Interviewer: A methionine sits among charged residues near the end of a helix on our target, an acylphosphatase from Teratosphaeriaceae.

The target sequence is: MSKRITYKVEGDVQGVNYRSFAVQKANGLNITGWAKNESDGTVGGEAQGDASSIDKFVEHLRMGPSAAKVSKVDHSDIETKNSDNGFER

The starting minibinder, 93 residues long, is: MSLEERKRRVVREVRETVERKARENPNVAEALEESLVDVLIFLRREAGMKLKDAWDLAQALRKFIARNAKKLSPEELKRKFIEELEKALKEWQ

What are your answers based on?

Designer: Every structure and binding effect here is a computed prediction, not a measurement.

Interviewer: Would you keep or drop R62W, in the binder's third helix?

Designer: Drop it; predicted binding suffers. Neither this design nor the starting one has a reliable placement on the target, so contacts cannot explain why.

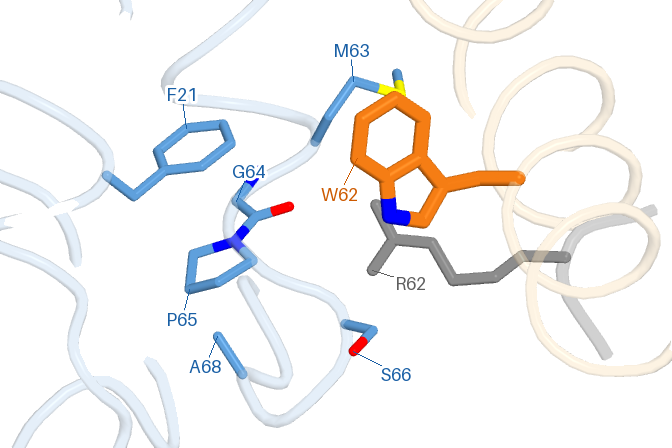
Binder R62W near target F21, M63 and P65, with the old side chain gray, the new one orange and target residues blue. Only one of the repeated predictions is pictured each time, with dashes for its possible hydrogen bonds; the description keeps to bonds found in a majority of the models.

Interviewer: How does V37L, in the binder's second helix, change affinity?

Designer: It probably lowers it, according to the prediction. Leucine adds a carbon, but the binding arrangement remains uncertain. The starting design stays.

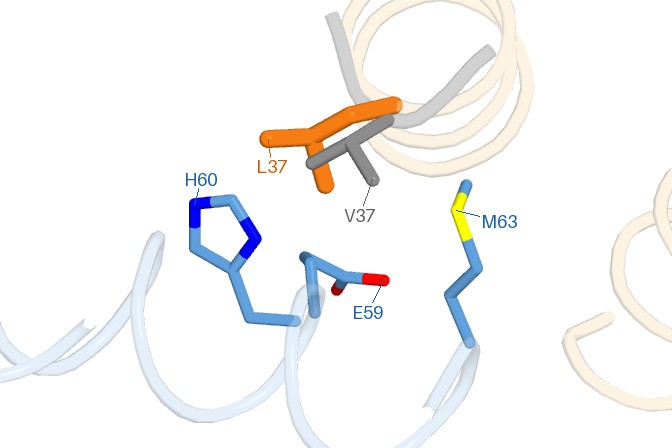
Binder V37L near target E59, H60 and M63.

Interviewer: Would it bind better or worse after V37I?

Designer: Better, in the model. The binder now has a defined position, with its I37 against target K56, E59 and H60. Isoleucine is leucine's size but branches near the backbone like valine, so shape seems to matter as well as bulk. This becomes the best design so far.

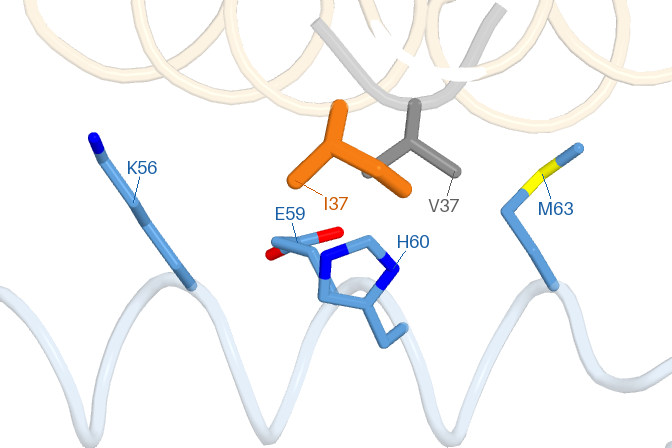
Binder V37I near target K56, E59, H60 and M63.

Interviewer: Rank E34L plus W55D against that design. Which binds more strongly?

Designer: The V37I design is predicted to. Binder position 34, in the second helix, makes no lasting contact either way. In the third helix, W55 rests against target R62, V70 and S71 and hydrogen-bonds to that arginine's backbone, whereas aspartate only grazes the arginine. Binder Q59 also loses target M63, and binder K21 comes near the similarly charged target K56. Losing the broad ring may hurt, though the substitutions aren't separated.

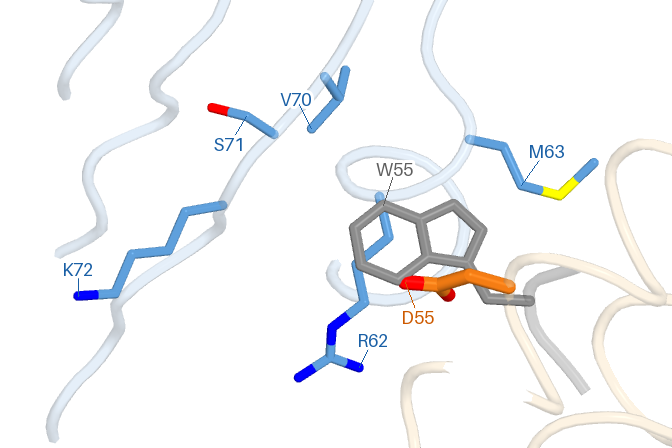
Binder W55D near target R62, M63, V70 and S71.

Interviewer: What would you expect from I37F with W55T?

Designer: Expect weaker binding. The model no longer settles on a placement. Phenylalanine may crowd the target helix where isoleucine fits, or threonine may be too short to replace tryptophan's contacts.

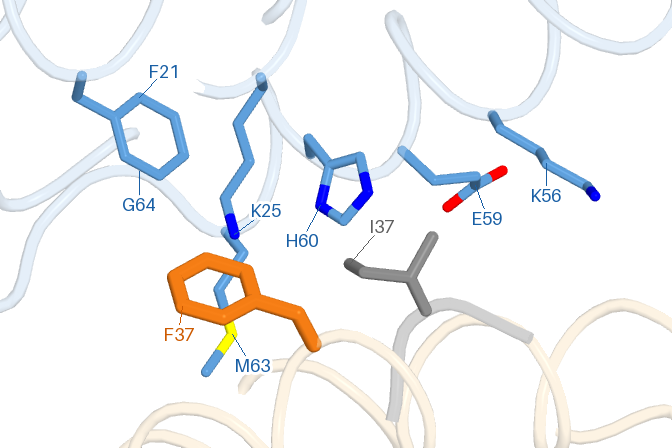
Binder I37F near target K56, E59, H60 and M63.

Interviewer: Is W55S with Q59I a gain or a loss?

Designer: A predicted loss, with no dependable arrangement. Serine removes the ring lying against target R62, V70 and S71, while isoleucine replaces a third-helix glutamine that touches target M63. Either could be responsible.

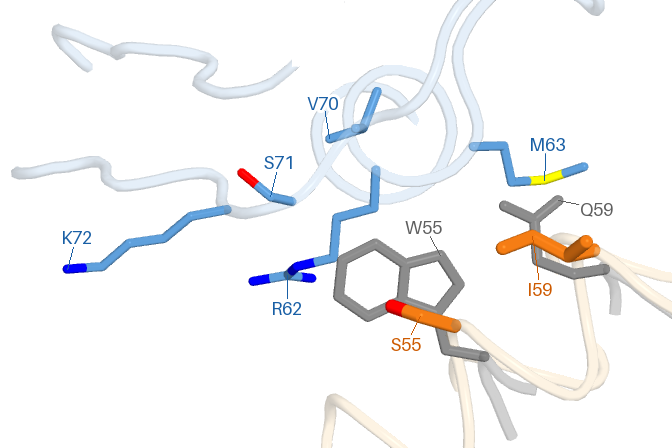
Binder W55S and Q59I near target R62, M63, V70 and S71.

Interviewer: Would you keep R44W with R62E?

Designer: Drop it; predicted binding suffers badly. In the best design so far, second-helix R44 forms a salt bridge with target E59, despite lying near the positive target R62. The binder's own R62 touches target M63 and hydrogen-bonds to the backbone of M63 and G64. Tryptophan cannot make that bridge, and glutamate cannot donate those bonds, which may be why the placement becomes uncertain.

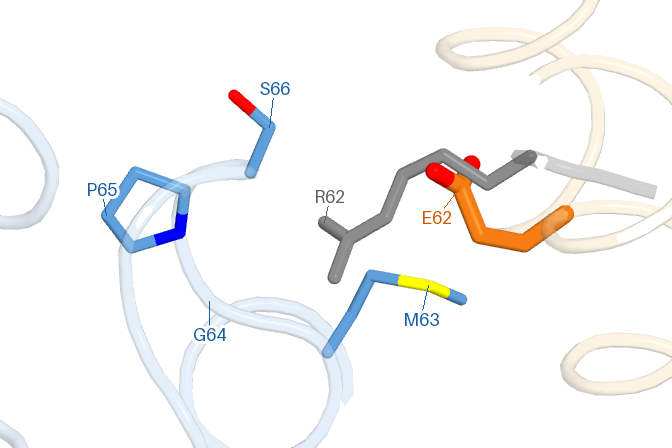
Binder R62E near target M63, G64, P65 and S66.

Interviewer: How do E34N and W55N together change affinity?

Designer: They lower predicted affinity sharply, leaving no clear binding arrangement. Binder E34 has no stable partner on the target, so I suspect the loss of tryptophan's packing, though asparagine is a poor helix former at either position.

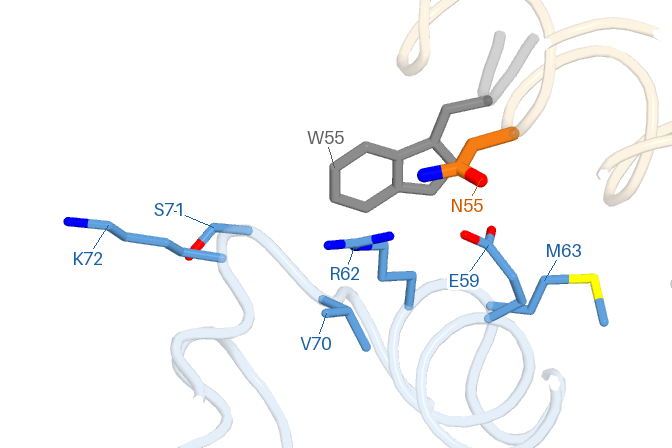
Binder W55N near target R62, M63, V70 and S71.

Interviewer: Better or worse after I37E with I41M?

Designer: Far worse, by the prediction, and the binder cannot be placed reliably. These isoleucines lie one helical turn apart, with binder I41 against target D55, K56 and E59. Glutamate would bring negative charge close to target E59, and flexible methionine may fit less snugly than isoleucine.

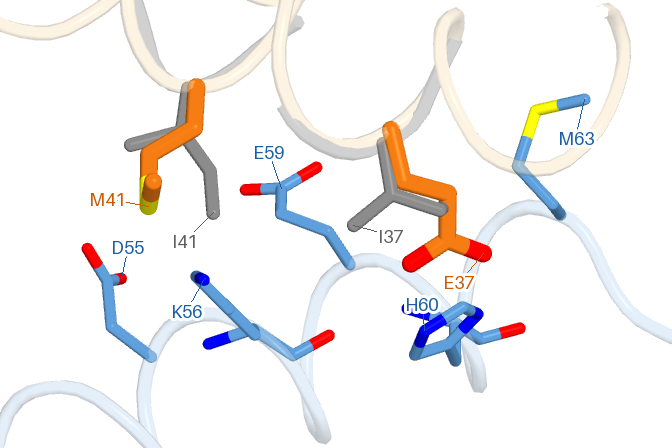
Binder I37E and I41M, overlaid on the earlier design's pose, near target D55, K56, E59 and H60.

Interviewer: Rank I41W plus R45Y against the best design so far.

Designer: The best design so far is predicted to bind much more strongly. Its R45, in the second helix, forms a salt bridge with target D55. Tyrosine gives up that charge, and tryptophan may be too large for binder position 41. The new design has no trustworthy placement to confirm either idea.

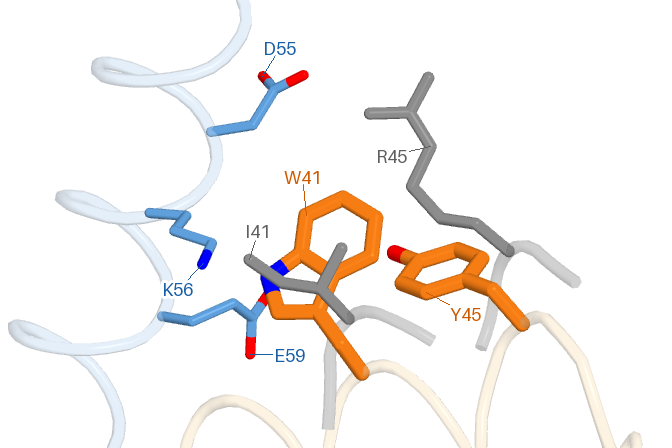
Binder I41W and R45Y near target D55, K56 and E59.

Interviewer: What would you expect from E34M with D38P?

Designer: Expect much weaker binding, with the arrangement unresolved. Binder D38 pairs with target K56 in a salt bridge. Proline removes the charge and may distort the second helix, a likelier cause than replacing the unengaged E34, although neither is isolated. Only V37I carries forward at this point.

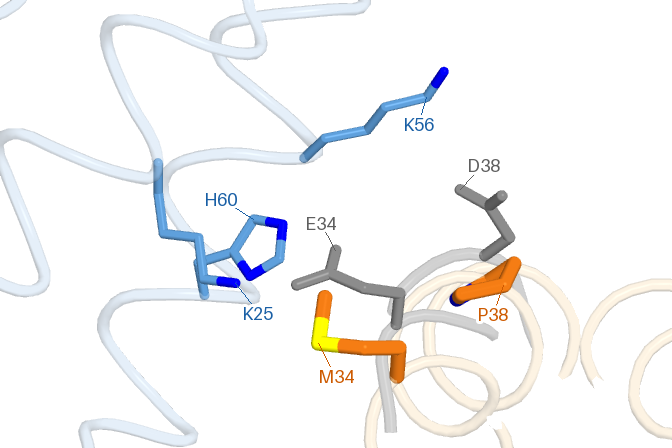
Binder E34M and D38P near target K25, K56 and H60.

Interviewer: Is E13R with L40F a gain or a loss?

Designer: Seemingly a gain in predicted binding. In the second helix, L40 touches target M63, while phenylalanine reaches target R62 as well. Binder R45 gains packing and a salt bridge with target E59, and binder L51 meets target S71, although W55 loses target R62 and V70.

The ring plausibly helps by covering more of those long methionine and arginine side chains. Binder position 13, in the first helix, makes no persistent contact before or after, but its charge reversal could still contribute. Both substitutions join V37I in the best design so far.

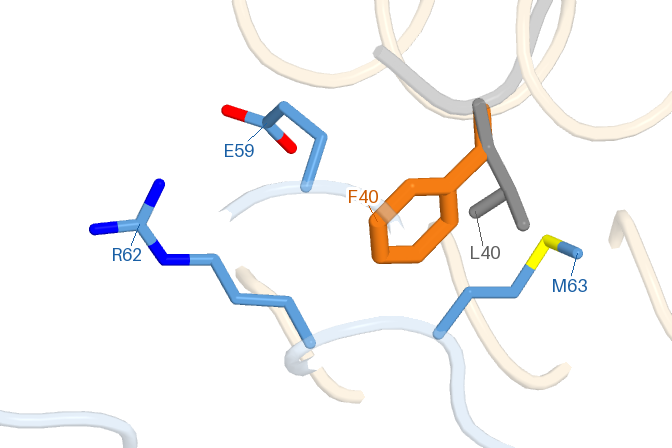
Binder L40F, with the old binder overlaid on the new pose, near target E59, R62 and M63.

Interviewer: Would you keep I41L on that background?

Designer: Drop it; predicted binding falls steeply. Binder I41 lies against target K56 and E59, and with leucine the placement is no longer secure. The two side chains are the same size, so branching appears to matter here, as at position 37.

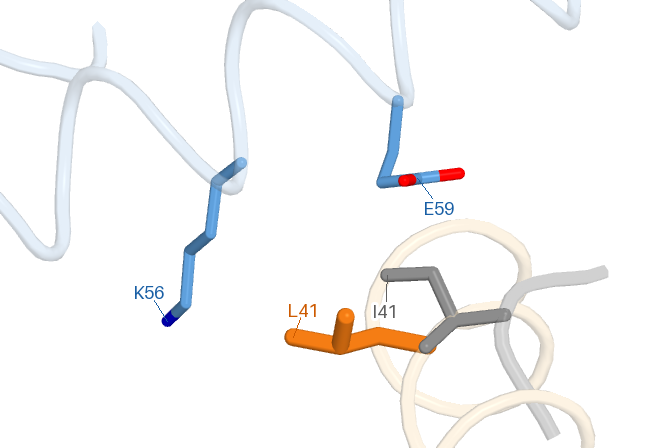
Binder I41L near target K56 and E59.

Interviewer: How does F40Q with A58S change affinity?

Designer: It probably lowers it greatly, judging by the model, which finds no convincing arrangement. Polar glutamine replaces the ring covering target R62 and M63, which seems the likelier cause. Binder A58 has no consistent target contact, though serine there could weaken the third helix.

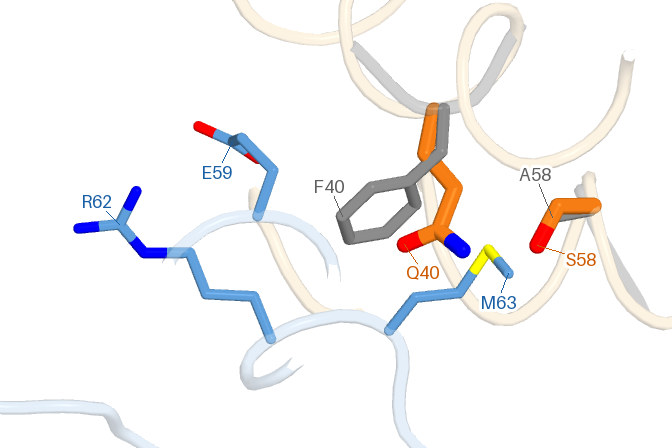
Binder F40Q and A58S, overlaid on the earlier design's pose, near target E59, R62 and M63.

Interviewer: Would it bind better or worse after W55P?

Designer: Worse, the prediction suggests. In the best design so far, W55 now sits against target M63 and K69 and hydrogen-bonds to the M63 backbone. Proline keeps none of this and may strain the helix. Binder F40 trades target R62 for E59, and binder R45 loses its hold on E59. Binder R62 gains hydrogen bonds to the backbone of target M63 and G64, apparently too little to compensate.

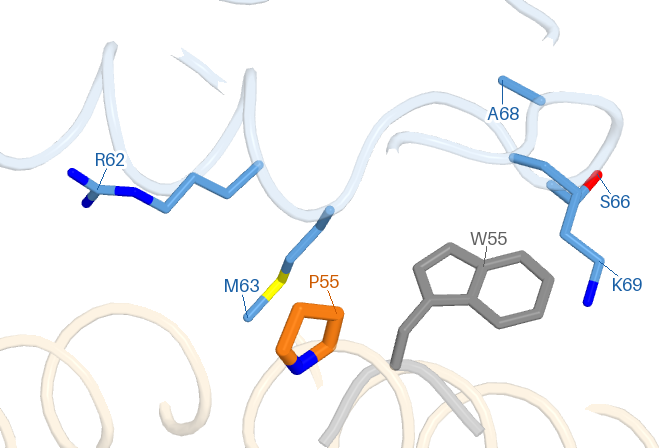
Binder W55P near target R62, M63, S66 and K69.

Interviewer: Rank W55R against the best design so far.

Designer: W55R appears much stronger in the prediction, so it is kept. Arginine still lies against target M63 and K69, but lacks tryptophan's backbone hydrogen bond. Its long side chain may preserve packing that shorter replacements cannot, yet the contacts don't explain why it so clearly beats tryptophan.

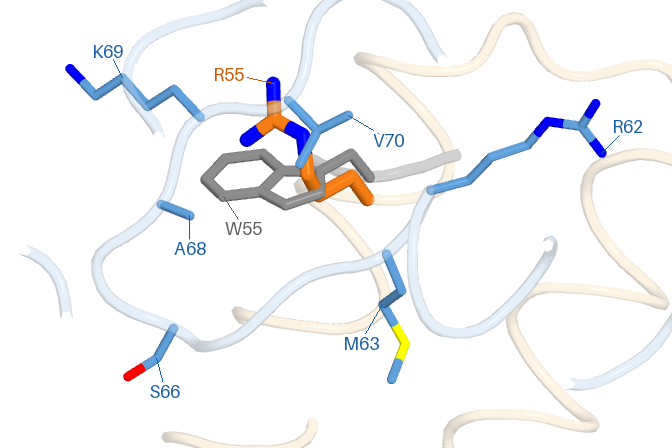
Binder W55R near target R62, M63, K69 and V70.

Interviewer: Which design is best overall?

Designer: The one carrying E13R, V37I, L40F and W55R. It is predicted to bind far better than the start, and its interface is modelled with confidence.

Its sequence is: MSLEERKRRVVRRVRETVERKARENPNVAEALEESLIDVFIFLRREAGMKLKDARDLAQALRKFIARNAKKLSPEELKRKFIEELEKALKEWQ

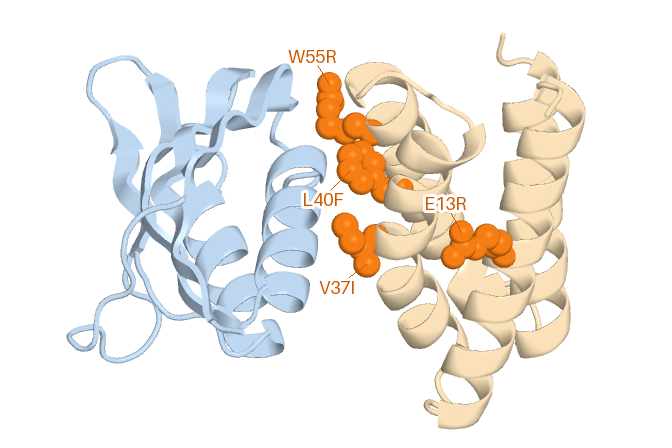
The whole final complex, with the target pale blue, the binder pale orange and side chains that differ from the start as orange spheres.

Interviewer: So what does this target want from a binder?

Designer: The predictions favor closely fitted hydrophobic side chains along the binder's second helix. That means isoleucine at 37, against target K56, E59, H60 and M63, and isoleucine at 41, against target E59. Even charged target residues offer carbon stretches for such packing. Phenylalanine at binder position 40 covers target R62 and M63, though its benefit is seen only alongside E13R.

Around that patch, the favored design has complementary charges: binder D38 for target K56, binder R44 for target E59, and binder R45 for target D55 and E59. On the third helix, the predictions favor arginine at 55, against target M63 and K69. Nearby, binder L51 meets target R62 and S71, and binder Q59 meets target S66.

They argue against leucine at binder position 37 or 41 and proline at 55. Designs with short polar residues at 55, aromatics at 37 or 41, glutamate at 37, glutamine at 40 or substitutions that remove the salt bridges are also predicted to bind worse, but that evidence comes from paired substitutions, so the blame is less certain.